# Notebook: an antibody Fv against an NTF2-fold immunity protein

The target was an NTF2 fold immunity protein domain-containing protein from Oscillibacter, and the binder was an antibody Fv, a VH paired with a VL.

Target sequence: MKDGELVEFVLAFAEEVNALQRRYAPLLASERVRGRSAAFLEAYRAEAGLIYARYLTKRERTYYAPISDPPTYAAMDEMTLSTVERVKNRAVVEILTSEGRLDYRFKLVCEGGAWRINSYQQRLHTEFYIRRWVYGDF

Starting Fv, VH then VL: VH: EVQLLESGGGLVQPGGSLRLSCAASGFTFSTYAMSWVRQAPGKGLEWVSAIFFKTGKAYYADSVKGRFTISRDNSKNTLYLQMNSLRDEDTAVYYCAKIEYLGKLEVMDDWGQGTLVTVSS VL: DIQMTQSPSSLSASVGDRVTITCQASQDIYNFLNWYQQRPGKAPKLLIFEASNLHTGVPSRFSGSGSGTDFTFTISSLQPEDIATYYCQQGRKNPRTFGQGTKLEIK

Folding the sequences together gives this model.
Amino acid sequence: MKDGELVEFVLAFAEEVNALQRRYAPLLASERVRGRSAAFLEAYRAEAGLIYARYLTKRERTYYAPISDPPTYAAMDEMTLSTVERVKNRAVVEILTSEGRLDYRFKLVCEGGAWRINSYQQRLHTEFYIRRWVYGDF
Amino acid sequence: EVQLLESGGGLVQPGGSLRLSCAASGFTFSTYAMSWVRQAPGKGLEWVSAIFFKTGKAYYADSVKGRFTISRDNSKNTLYLQMNSLRDEDTAVYYCAKIEYLGKLEVMDDWGQGTLVTVSS
Amino acid sequence: DIQMTQSPSSLSASVGDRVTITCQASQDIYNFLNWYQQRPGKAPKLLIFEASNLHTGVPSRFSGSGSGTDFTFTISSLQPEDIATYYCQQGRKNPRTFGQGTKLEIK
Repeated sequence: MKDGELVEFVLAFAEEVNALQRRYAPLLASERVRGRSAAFLEAYRAEAGLIYARYLTKRERTYYAPISDPPTYAAMDEMTLSTVERVKNRAVVEILTSEGRLDYRFKLVCEGGAWRINSYQQRLHTEFYIRRWVYGDF
Repeated sequence: EVQLLESGGGLVQPGGSLRLSCAASGFTFSTYAMSWVRQAPGKGLEWVSAIFFKTGKAYYADSVKGRFTISRDNSKNTLYLQMNSLRDEDTAVYYCAKIEYLGKLEVMDDWGQGTLVTVSS
Repeated sequence: DIQMTQSPSSLSASVGDRVTITCQASQDIYNFLNWYQQRPGKAPKLLIFEASNLHTGVPSRFSGSGSGTDFTFTISSLQPEDIATYYCQQGRKNPRTFGQGTKLEIK
């Protein structure tokens, strides 16, 4: 898998999560009023789990990612730079955005000949301060 | 051997439209991001737009945003630039370029020969 | 936008001369700088990426150095085929921007 393919793999993952959240977020309030939030959230987690199975490493995770509006990775629409650093079976894909938005750092591992996302970090993008990365949820 | 061949340039009046094509061969087009760069006669190079290959996300220079649309057809190995609401300052040779990751960065490593667009009353 | 300023705008030199072109960025671009050669009537050709790395097939007489805002491009021994306009280009953020170019002629 070429470096550009690793970047596109990360972008595809982010877009699938964002698209899922765009479908579910508008309905959340009405499902709570109707007393159907447990089944609604269970359906959301099932779909999120299918995305995770396609993109993430096999390690055990909580698939409890809250429905978000705007979506979790919405800042990627304002990407200004993507970079790739690969060492053997590990890679780091960074997505830099604009002032006041989140930057992302995805850590990938090659398992059994297939590249997968293992973890990610995020930070508020600023032009003037030391970068502080914090791990994101999944 | 990488080959990029632009076409669709010509003479058009202000406010008009053109669609540029870039036929790609010699590499797996569907796994590379692509870009357009233009050069006004006697002037330097100006980046116009780029598009990713899997997601189809597109990025534009402010000078063309809202008027130009980059697209691609991976089944035809072809990159497109739809140019609407053309202005005199859009007069340029338009190059397509392949984006490769060299070191850590996106780099335009292979370029086509260009196609001339002239916007004149 | 990041502005890129090249010096000189043009120069003439003799075959065998050492040629130096400089490029200055309006803000820190780390080493995210590329150099392109454009021969008359031709498309640009990538020579150097990340300030100092020669692209495949580029002759060793070409070199680049620098980081931050100040960058240098050098031809150690000018050859007749090096007649071209040379552009620096920052790769730190969109929009990607080019220097205004340096036109190189042989005396």

Every structure and every binding outcome below was computed, not measured, so none of it should be read as an experimental finding. Binder residues carry the prefix H: or L:, and target residues carry none. Numbering is sequential along each chain, not an antibody scheme.

The modelled site combined an N-terminal stretch, running from K2 through the helix that holds E5, E8, L11 and A12, with a strand spanning T80 to E85. M79 and E127 lay in nearby loops. Acidic side chains (D3, E5, E8, E85, E127) were interspersed with greasy ones (V7, L11, L81).

In the starting model, CDR-H2 covered the helix: H:F52 packed on E8, L11 and M79, while H:F53 sat against G4, E5 and E8. In CDR-H3, H:Y101 packed on D3, G4, V7 and V84, and H:K104 formed a salt bridge with E85. CDR-L3 held the strand and E127.

## 1. H:K57->T

Swapped into the parent, here the starting design, the H:K57->T mutation was predicted to impair binding to the target by a large margin. The parent was kept. H:K57, in CDR-H2, had formed a salt bridge with D77, and the model could not place T57 reliably. Threonine is uncharged, so the loss of that charge pair may have contributed.

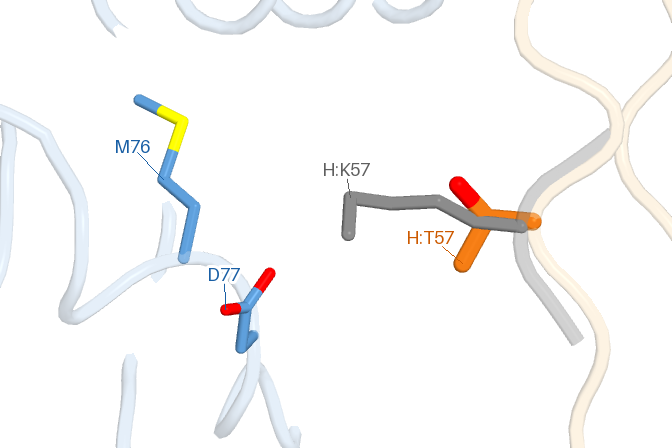
Close-up of H:K57->T with target residues M76 and D77; the old side chain is gray, the new one orange and the target's residues blue. Each close-up shows one of several predicted models, with close polar atoms joined by dashes; only those that persist from model to model count as bonds in the text.

## 2. H:G103->V

Mutation: H:G103->V | binding call: predicted to be far weaker than the parent, which stayed in place. H:G103 sat in CDR-H3, only grazing D3 and V84. V103 had no reliably modelled position. Glycine has no side chain, so valine's added bulk was probably hard to accommodate in this loop.

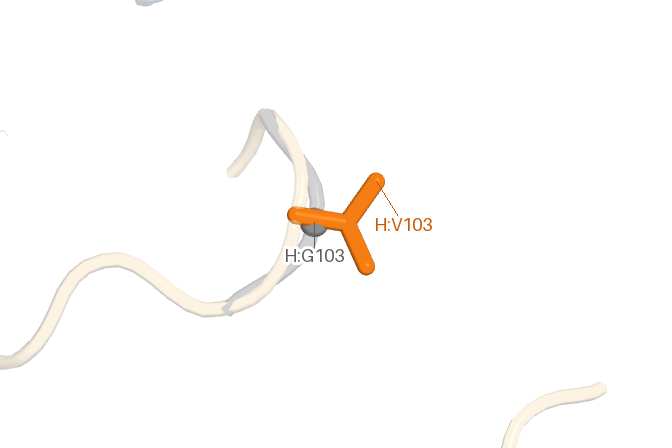
Close-up of H:G103->V; no target residue is close enough to be drawn.

## 3. L:N94->Y

As far as predicted binding to the target went, L:N94->Y was beneficial, and it became the new parent. In CDR-L3, N94 had paired with T80 backbone to backbone. Y94 kept that hydrogen bond and also packed on T80, as did its neighbor L:K93. The backbone hydrogen bond from H:T31 to K2 disappeared. The larger aromatic ring probably helped by covering more of the strand.

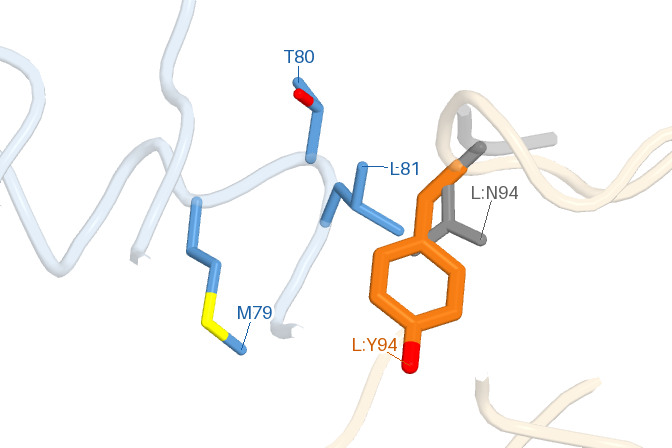
Close-up of L:N94->Y with target residues M79, T80 and L81.

## 4. H:F52->L

Swapped into the parent, the H:F52->L mutation was predicted to boost binding to the target, and it was carried forward. F52, in CDR-H2, had packed on E8, L11 and M79; L52 packed on E8 alone. H:K57 now made a side-chain hydrogen bond to the backbone of D77, while H:T55 lost its backbone hydrogen bond to E8 and H:E106 lost its bond to S82. With more contacts lost than gained, the list does not explain the improvement.

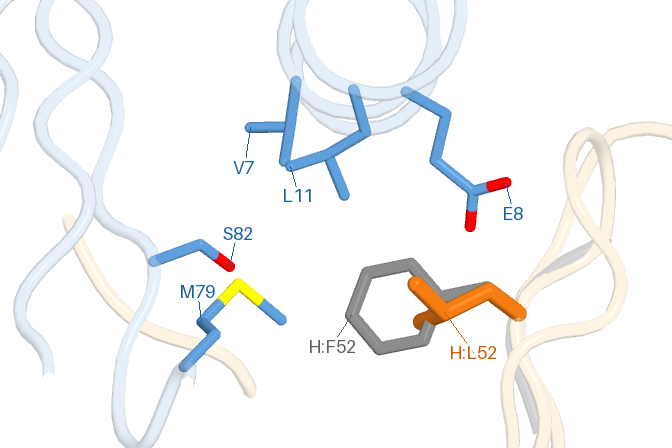
Close-up of H:F52->L with target residues V7, E8, L11, M79 and S82.

## 5. L:K93->R

Mutation: L:K93->R | binding call: predicted to be weaker than the parent, which was retained. K93, in CDR-L3, packed on T80 and formed a salt bridge with E127. R93 did both as well. Positive charge was preserved and the listed contacts were identical, so they offer no reason for the drop.

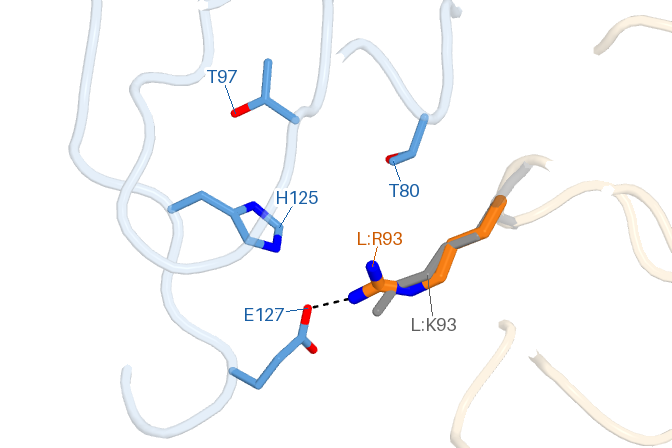
Close-up of L:K93->R with target residues T80, T97, H125 and E127.

## 6. H:Y32->W/H:A33->G

As far as predicted binding to the target went, the pair H:Y32->W/H:A33->G was strongly detrimental, and the parent stood. Both residues lie in CDR-H1. Y32 had packed on K2, and A33 had come just within reach of E8. Neither replacement could be placed with confidence. The two were changed together, so the loss cannot be assigned to either one.

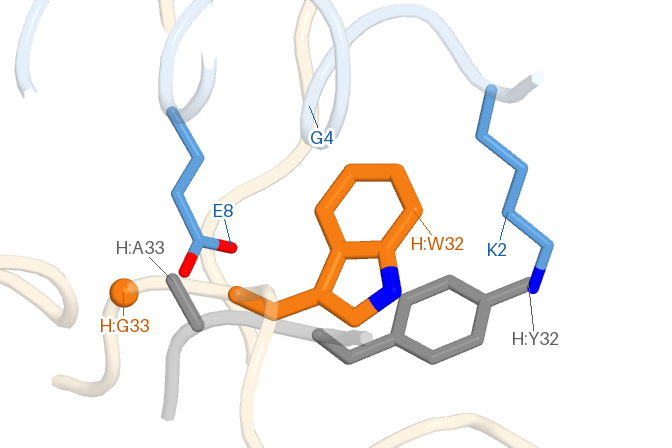
Close-up of H:Y32->W/H:A33->G with target residues K2, G4 and E8.

## 7. H:K54->V

Swapped into the parent, the H:K54->V mutation was predicted to impair binding to the target severely, and it was dropped. K54, in CDR-H2, had packed on E8 and A12 and made a backbone hydrogen bond to E8. V54 kept the backbone bond and the contact with E8 but lost A12. Elsewhere, H:K104 gained packing on T83 and L:K93 lost its salt bridge with E127. Removing a positive charge beside acidic E8 may have hurt.

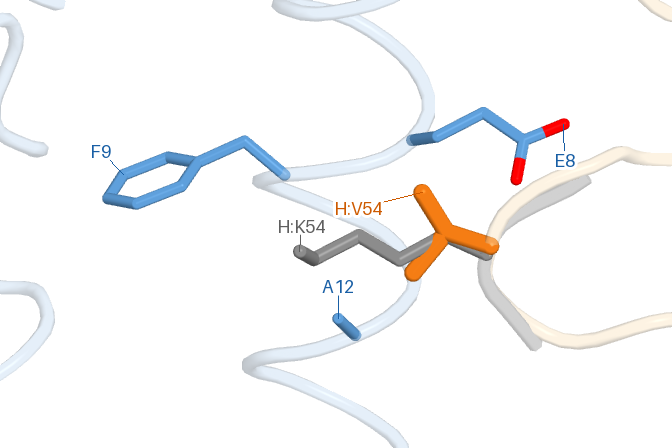
Close-up of H:K54->V with target residues E8, F9 and A12.

## 8. H:T31->Y/H:L52->V

Mutation: H:T31->Y/H:L52->V | binding call: predicted to be far weaker than the parent, which did not change. T31, in CDR-H1, had hydrogen-bonded to K2 through both backbone and side chain and had packed on E5. L52, in CDR-H2, had packed on E8. Neither new residue was modelled reliably at the site. Tyrosine is much bulkier than threonine and valine a little smaller than leucine, but the trial does not show which change mattered.

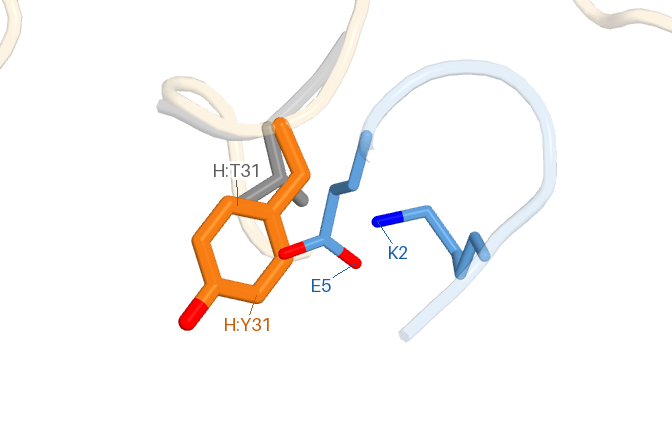
Close-up of H:T31->Y from the trial of H:T31->Y/H:L52->V, laid onto the earlier design's pose, with target residues K2 and E5.

## 9. H:F53->H

As far as predicted binding to the target went, H:F53->H was strongly detrimental, leaving the parent as it was. F53, in CDR-H2, had packed on G4, E5 and E8, with a backbone hydrogen bond to E8. H53 had no dependable placement. Histidine is smaller and more polar than phenylalanine, so it was probably a poorer filler for this packed spot.

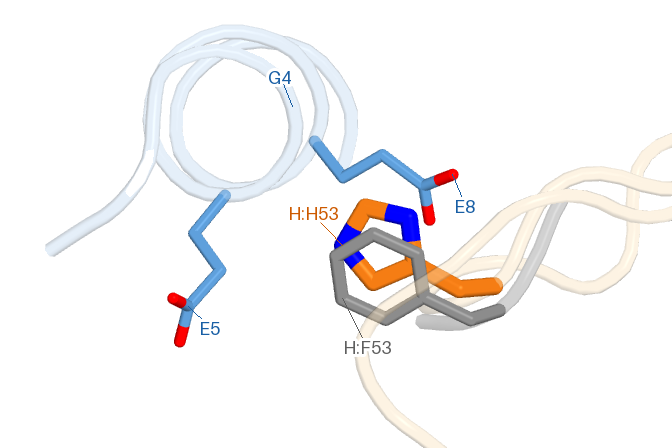
Close-up of H:F53->H, laid onto the earlier design's pose, with target residues G4, E5 and E8.

## 10. H:T55->Y

Swapped into the parent, the H:T55->Y mutation was predicted to impair binding to the target by a wide margin, so T55 stayed. This CDR-H2 residue had packed on L11 of the helix. The model gave Y55 no trustworthy position. Tyrosine is far larger than threonine, and the space here may have been too tight for it.

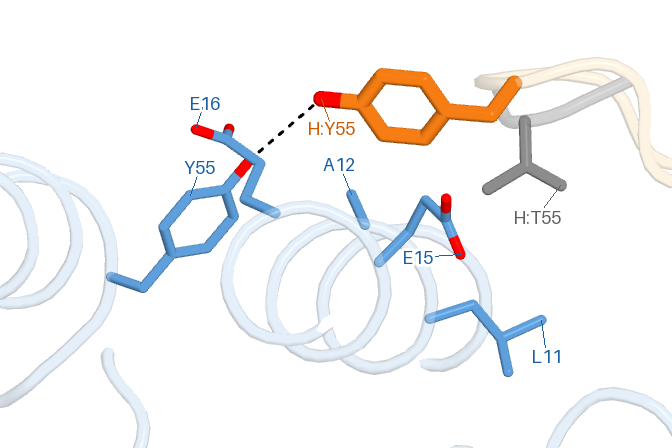
Close-up of H:T55->Y with target residues L11, A12, E15, E16 and Y55.

## 11. H:K57->S/H:L105->Y

Mutation: H:K57->S/H:L105->Y | binding call: predicted to be stronger than the parent, and both changes were carried forward. In CDR-H2, K57 had hydrogen-bonded to the backbone of D77, whereas S57 made no lasting contact with the target. In CDR-H3, L105 had skimmed L81 and T83; Y105 skimmed those and S82. L:F32, in CDR-L1, newly packed on T83. The gain belongs to the pair, since neither change was tried alone.

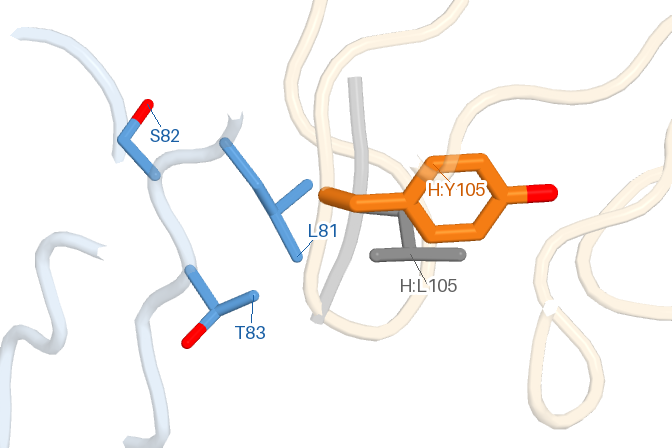
Close-up of H:L105->Y from the trial of H:K57->S/H:L105->Y, with target residues L81, S82 and T83.

## 12. H:L52->R

As far as predicted binding to the target went, H:L52->R was strongly detrimental, and L52 was kept. L52 had packed on E8. R52 packed on E8 and L11 and added a salt bridge with E8. Meanwhile, H:F53 lost its backbone hydrogen bond to E8, H:Y59 its packing on M79, and L:Y94 its packing on T80. The new charge pair probably did not make up for those losses.

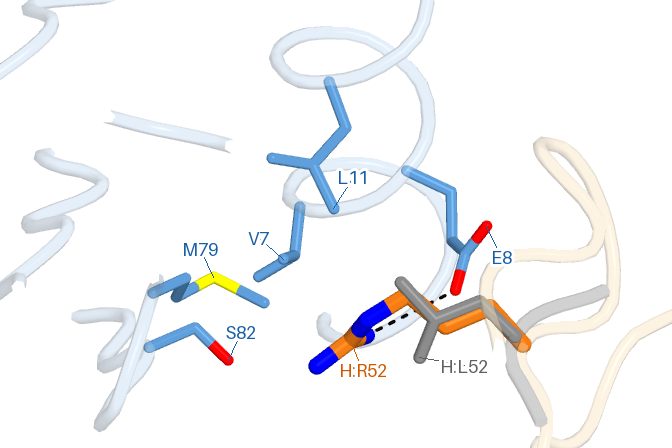
Close-up of H:L52->R with target residues V7, E8, L11, M79 and S82.

## 13. L:G91->I

Swapped into the parent, the L:G91->I mutation was predicted to impair binding to the target heavily, and it was not kept. G91, in CDR-L3, had only brushed L81. I91 could not be positioned with confidence. A branched side chain in place of none probably crowded the loop.

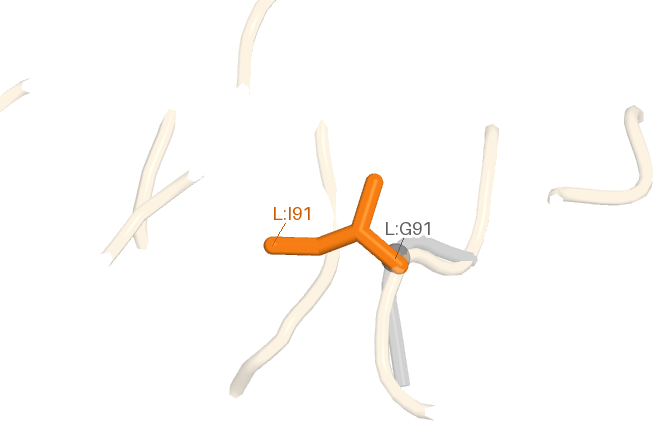
Close-up of L:G91->I, laid onto the earlier design's pose; no target residue is close enough to be drawn.

## 14. H:K54->V

Mutation: H:K54->V, repeated in the newer parent | binding call: predicted to be weaker than that parent, though not by the large margin seen in trial 7. K54 remained. Again V54 kept the backbone hydrogen bond and packing at E8 but lost contact with A12. The loss of positive charge near E8 remains a plausible reason.

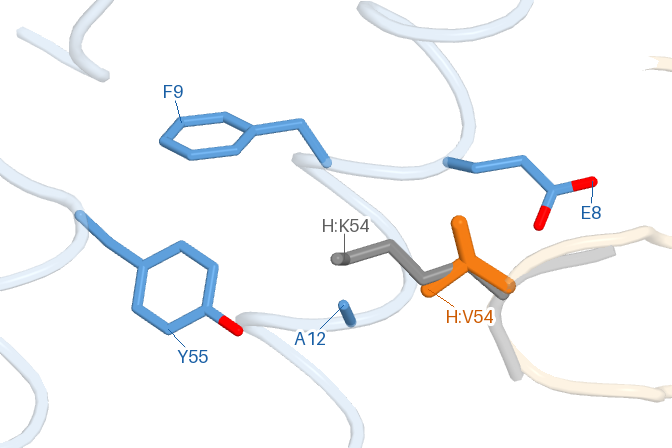
Close-up of H:K54->V in the newer parent, with target residues E8, F9, A12 and Y55.

## 15. H:S57->R

As far as predicted binding to the target went, H:S57->R was about neutral, and the parent kept S57. S57 had made no lasting contact. R57 formed a salt bridge with E15, packed on M76 and hydrogen-bonded to its backbone, while H:T55 gained a hydrogen bond to E8 and packing on E15. These additions brought no clear predicted gain, and the contacts do not say why.

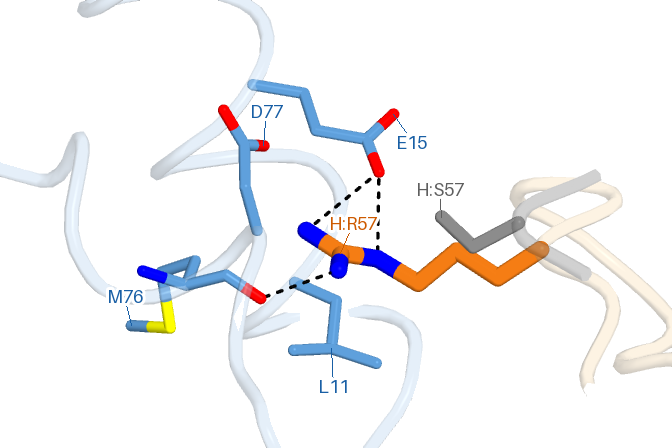
Close-up of H:S57->R with target residues L11, E15, M76 and D77.

## Best design and what this target wants

The overall best design carried L:N94->Y, H:F52->L, H:K57->S and H:L105->Y, and was predicted to bind far better than the start.

Best Fv, VH then VL: VH: EVQLLESGGGLVQPGGSLRLSCAASGFTFSTYAMSWVRQAPGKGLEWVSAILFKTGSAYYADSVKGRFTISRDNSKNTLYLQMNSLRDEDTAVYYCAKIEYLGKYEVMDDWGQGTLVTVSS VL: DIQMTQSPSSLSASVGDRVTITCQASQDIYNFLNWYQQRPGKAPKLLIFEASNLHTGVPSRFSGSGSGTDFTFTISSLQPEDIATYYCQQGRKYPRTFGQGTKLEIK

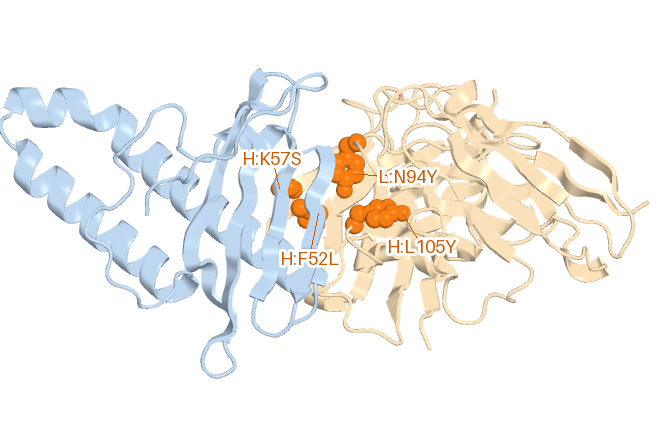
The whole final complex, with the target pale blue, the binder pale orange and the side chains that differ from the start shown as orange spheres.

For the helix, the predictions favor a CDR-H2 with leucine at H:52, phenylalanine at H:53, lysine at H:54 and a small threonine at H:55. Arginine at H:52, histidine at H:53, valine at H:54 and tyrosine at H:55 all scored as losses. Valine at H:52 was tried only alongside H:T31->Y, so its own effect is unknown.

For the strand, they favor tyrosine at L:94 packing on T80, and lysine over arginine at L:93 near E127. H:Y101 and H:K104 held modelled contacts with the helix and strand in the best design but were never varied, so their importance is inferred.

The glycines at H:103 and L:91 are best left alone: each barely met the target, yet a branched side chain was predicted to be costly at both. Position H:57 depends on context. Threonine did badly in the starting design, serine came through only alongside H:L105->Y, and arginine's extra contacts added nothing clear. A longer contact list, then, is not by itself a reason to expect tighter binding here.